Student: The target is a hemerythrin domain-containing protein from Pseudobdellovibrionaceae: MKYTNVLIEDHEALRKLMKQVKSARLAPAKKEKALKLFFDLLDSHTEAEEMSLYKIRKENEWLRPDILEGLQEHRIAEELMAKIKRTKKRDLREAKIKVLCDYVKHHLDEEEEKLFPHFEKTISATQSKKLQKMYLAIREKTQKHQTEISHGAL

The starting minibinder is: MSEPLERMFRVLVDYLADMVKELVEVYLNKGGEAFMELFKELTSEFLDMLDAFLDRAREEREEAERRRQ

Tutor: Every structure and effect here comes from computed predictions, not measurements.

Student: The first candidate combines E3A, P4V and R67E. Binder E3 forms a salt bridge with target K85, P4 grazes target E47 and E78, and R67 has no steady partner. Could these swaps cost the binder some grip?

Tutor: Yes, the predicted grip loosens. The K85 bridge goes, V4 only brushes target E78, and binder R7 stops packing against target E47. No single swap can be blamed.

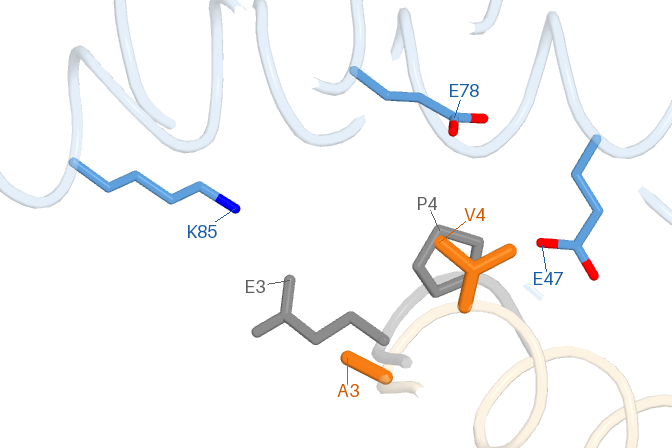
P4V and E3A near target E47, E78 and K85, with old side chains gray, new ones orange and target residues blue. The close-ups each come from a single predicted structure, whose polar contacts are dashed; the text goes by what most predictions agree on, which may be fewer bonds.

Student: Binder R7 packs against and forms salt bridges with target D43 and E47. What happens to affinity with R7S?

Tutor: Predicted affinity falls sharply, and no reliable binding arrangement emerges. Serine probably lacks the reach and charge this acidic patch needs.

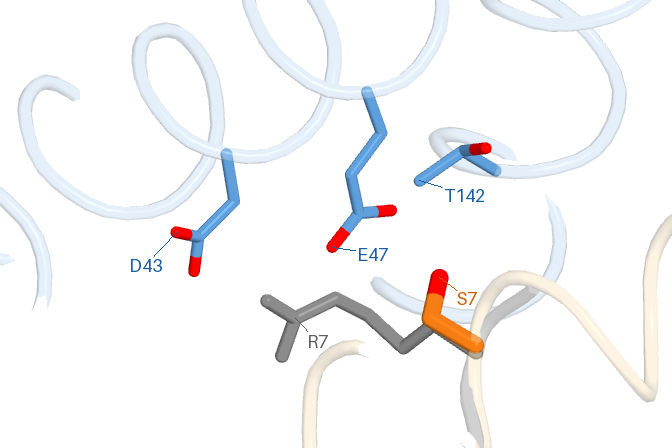
R7S overlaid on the template's pose, near target D43, E47 and T142.

Student: Does the binder attach better after E3M alone, which replaces the partner of target K85?

Tutor: No, it is predicted to attach about as before. Methionine finds no lasting contact, so that bridge seems dispensable.

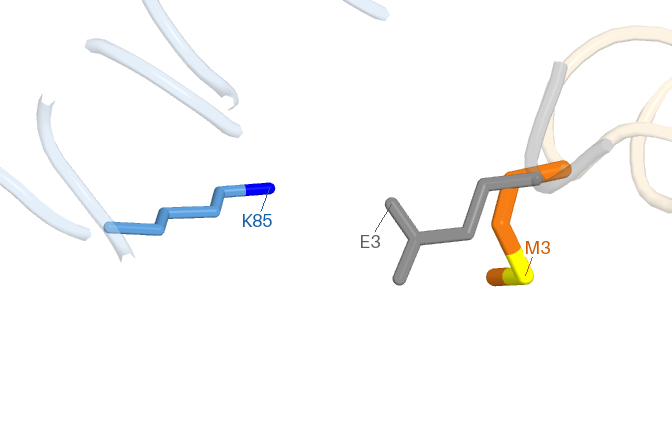
E3M beside target K85.

Student: Does R7A, at the arginine facing target D43 and E47, reduce affinity?

Tutor: Yes, it greatly reduces predicted affinity, leaving the binder's placement uncertain. Like serine, alanine cannot form salt bridges, which suggests these anchor the first helix.

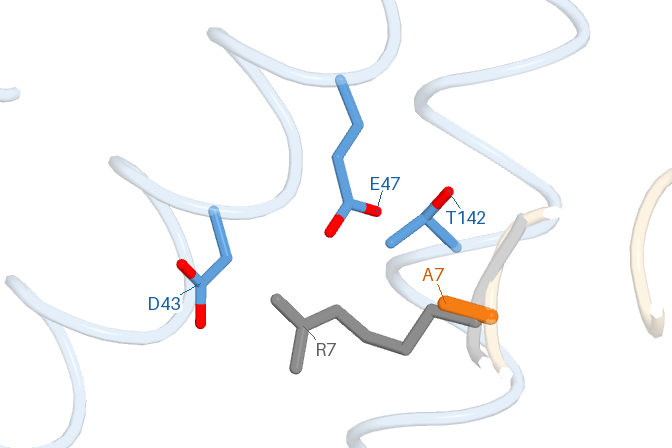
R7A overlaid on the template's pose, near target D43, E47 and T142.

Student: Binder Y15 rests against target K141. Will the target be bound less tightly after Y15W?

Tutor: No, more tightly in the prediction. Tryptophan covers target M134, A137 and I138 as well as K141. Burying more nonpolar surface under its larger ring probably outweighs the salt bridges lost to target K58. This candidate becomes the template.

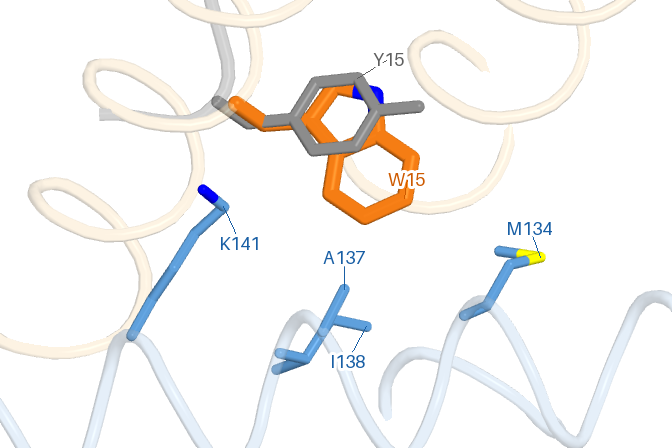
Y15W among target M134, A137, I138 and K141.

Student: In that template, binder R56 bridges to target E50 and E78 while lying against the like-charged R75. Is binding impaired by R56K?

Tutor: Yes, predicted binding is impaired. Lysine keeps the same partners, though binder E59 stops packing on target R75. The contacts explain little; arginine's broader charged group may suit the paired glutamates better.

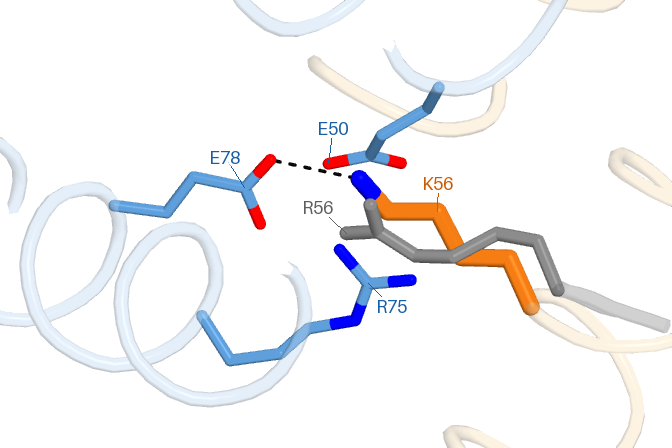
R56K with target E50, R75 and E78.

Student: Binder E45 lies against target K130 and M134. Could E45L cost some grip?

Tutor: Yes, the modelled grip loosens greatly. Leucine touches the same residues, but binder W15 loses target M134, and binder L12 loses target M51. Its branched shape may disturb the neighboring packing.

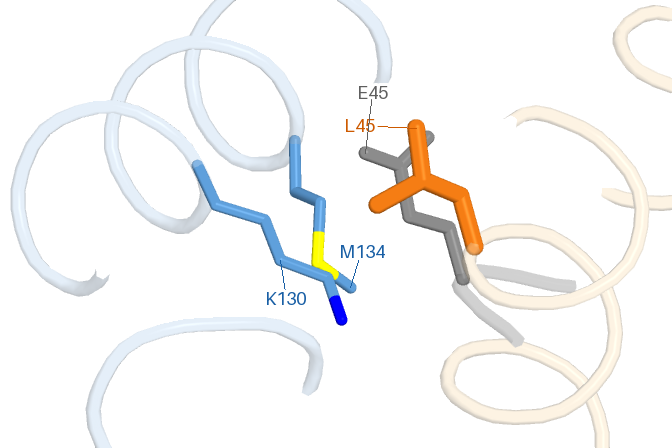
E45L beside target K130 and M134.

Student: Binder D55 touches target Y54 and bridges to R57, binder R56 pairs with target E50 and E78, and binder E59 with target R75. What happens to affinity with D55W, R56K and E59A together?

Tutor: Predicted affinity drops steeply, with no trustworthy pose. Removing acids that face target arginines plausibly hurts, but R56K is unfavorable by itself, and the other swaps aren't isolated.

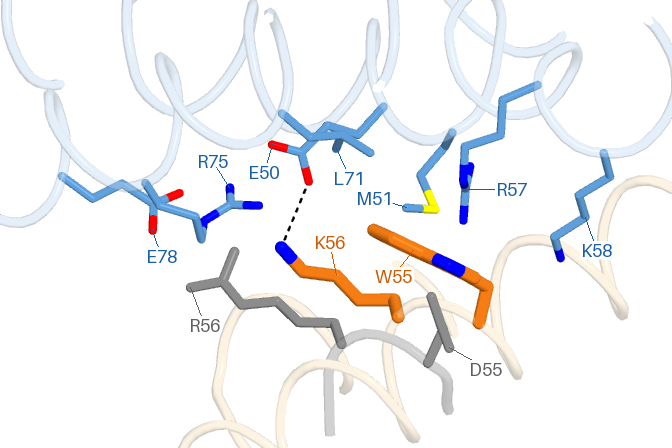
R56K and D55W near target E50, M51, R57, K58, R75 and E78.

Student: Binder P4 skims target E47 and E78, R7 bridges to target D43 and E47, and M49 sits against target M51 and I138. Does the binder attach better after P4Y, R7Y and M49L?

Tutor: No, it is expected to attach far less well, and its position is unresolved. Losing R7 could be enough, so this says little about the other swaps.

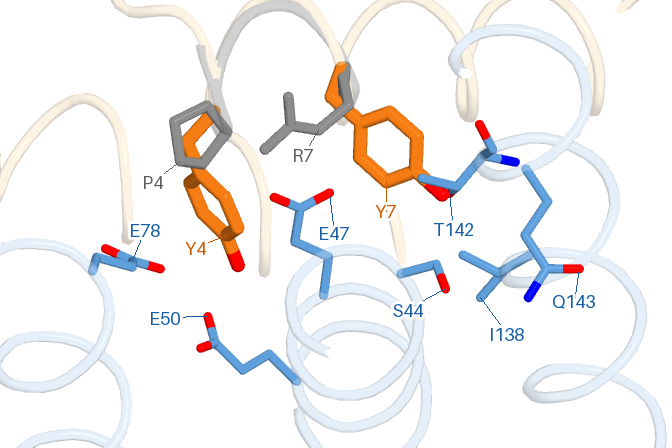
R7Y and P4Y overlaid on the template's pose, near target S44, E47, E50, E78, I138 and T142.

Student: Does R7N, putting an amide opposite the arginine's partners, target D43 and E47, reduce affinity?

Tutor: Yes, computed affinity is much reduced. Asparagine merely brushes target E47 and H145. Polarity apparently cannot substitute for a long, positive side chain.

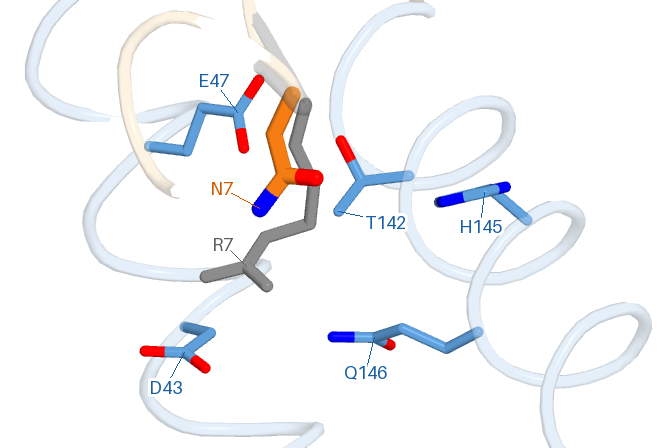
R7N near target D43, E47, T142, H145 and Q146.

Student: Binder M49 nestles against target M51 and I138. Will the target be bound less tightly after M49Y?

Tutor: Yes, far less tightly in the prediction. Tyrosine keeps those contacts and adds a hydrogen bond to target E47, but binder V11 loses target I138 and T142, and binder L12 loses target M51. The rigid ring probably crowds a spot that flexible methionine fits.

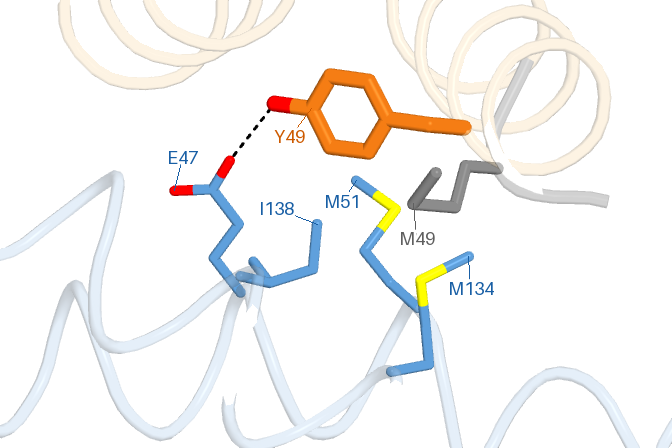
M49Y among target E47, M51, M134 and I138.

Student: Binder D18 forms a salt bridge with target K141. Is binding impaired by D18A?

Tutor: Yes, modelled binding is impaired. Alanine has no steady partner, and bridges appearing elsewhere, to target K55 and K58, evidently don't compensate. D18 may hold the lysine's charged tip while W15 packs along it.

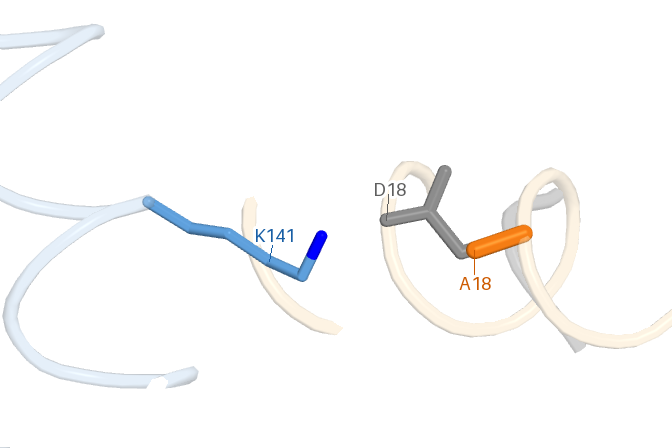
D18A beside target K141.

Student: Binder D48 packs against target K55. Could D48N cost some grip?

Tutor: No, the predicted grip tightens. Asparagine is similar in size and makes the same contact, so the contacts don't explain the gain. The template now carries W15 and N48.

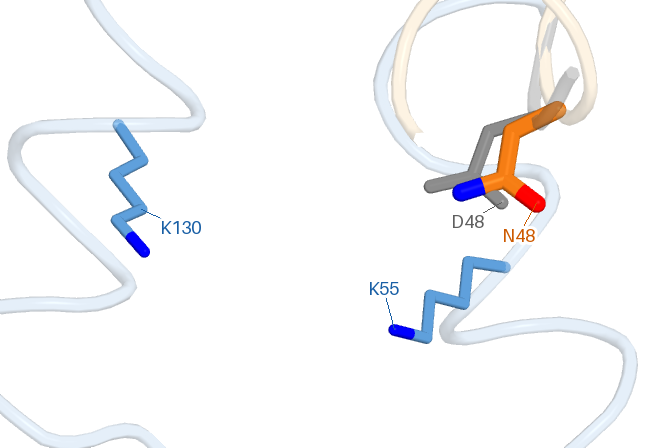
D48N near target K55 and K130.

Student: Binder M8 touches target M51, binder D51 touches target Y54, and binder E59 bridges to target R75. What happens to affinity with M8F, D51A and E59Q?

Tutor: Predicted affinity falls a long way, and no dependable complex forms. Crowding at target M51 or the loss of acids could be responsible; this candidate can't separate them.

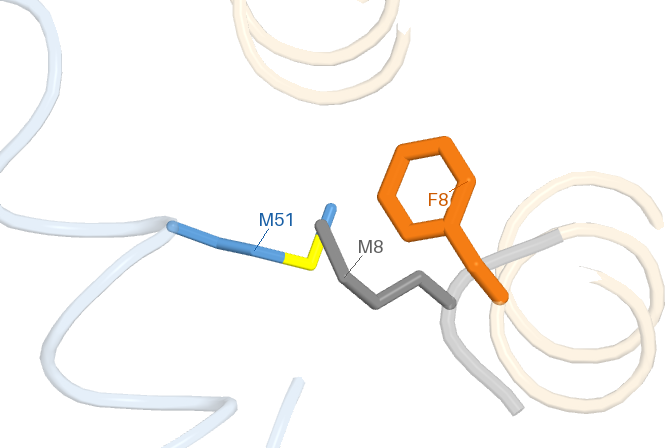
M8F overlaid on the template's pose, beside target M51.

Student: Binder W15 covers target M134, A137, I138 and K141, M36 has no steady target contact, and E45 now just grazes target M134. Does the binder attach better after W15F, M36A and E45M?

Tutor: No, it is predicted to attach less well. M45 packs against target K133 and M134, and A36 stays out of contact, while F15 retains only target K141. The smaller ring is a plausible cause, consistent with Y15W, but it isn't isolated.

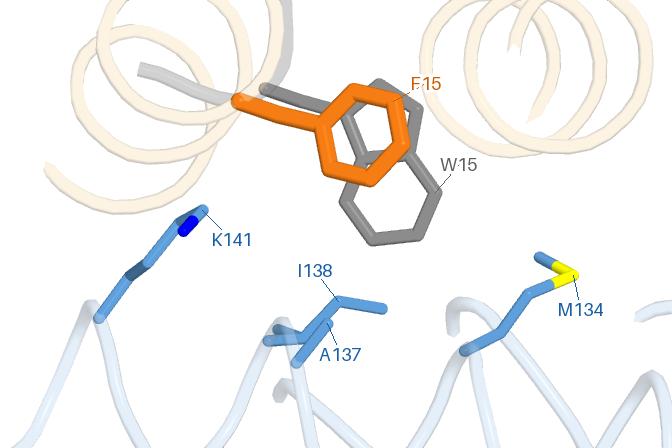
W15F near target M134, A137, I138 and K141.

Student: Binder P4 lightly touches target E47 and E78, E45 grazes target M134, and N48 rests on target K55. Does combining P4A, E45M and N48D reduce affinity?

Tutor: No, it raises predicted affinity, and this becomes the template. A4 only brushes target E47, M45 lies along target K130, K133 and M134, and D48 bridges to target K55 and K130. Binder E41 and S44 also engage target K133 and K130, respectively, although W15 loses target M134 and I138. Unbranched methionine may fit along the lysines better than leucine, but no swap earns sole credit. Since N48D reverses an earlier gain, that position's preference may depend on its neighbors.

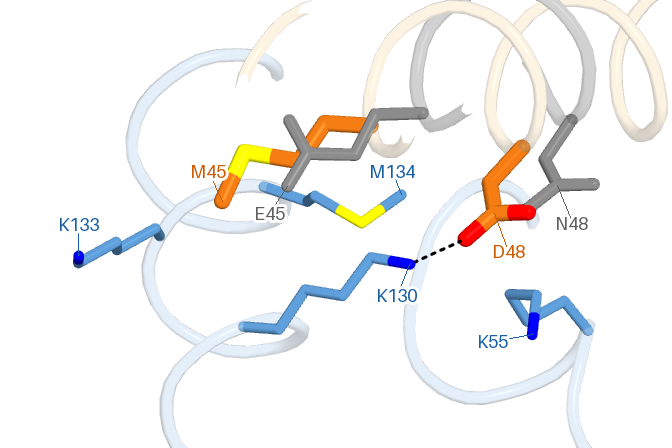
N48D and E45M with target K55, K130, K133 and M134.

Student: Which design is best overall?

Tutor: This last candidate, which differs from the start by P4A, Y15W and E45M. It is predicted to bind far better, with a confidently modelled interface: MSEALERMFRVLVDWLADMVKELVEVYLNKGGEAFMELFKELTSMFLDMLDAFLDRAREEREEAERRRQ

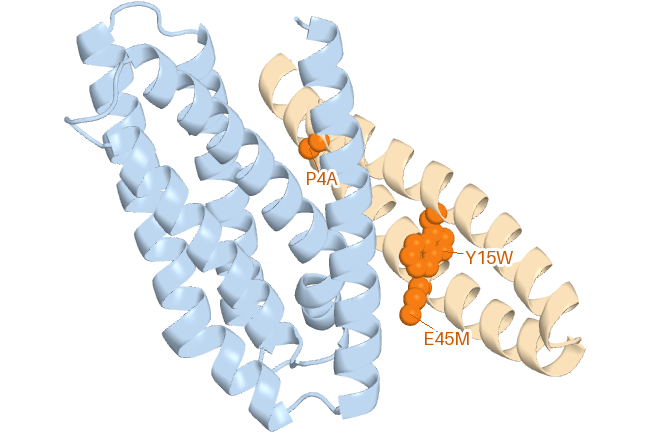
The final complex, with the target pale blue, the binder pale orange and side chains differing from the start as orange spheres.

Student: So what does this target want from a binder?

Tutor: The predictions favor nonpolar packing bordered by matched charges. On the binder's first helix, they favor R7 against target D43 and E47, tryptophan at 15 over target A137 and K141, and D18 paired with that lysine. Binder M8, V11 and M49 cover target M51 and I138.

On the second helix, they favor flexible methionine at 49 and arginine at 56, facing target E50 and E78. With less certainty, they support methionine at 45 and acids at 51, 55 and 59, facing target K58, R57 and R75. Position 48 accepts aspartate or asparagine depending on context, and the charge at 3 seems optional.

They argue against replacing R7 with a neutral residue, removing D18's acid, or placing leucine at 45, tyrosine at 49 or lysine at 56.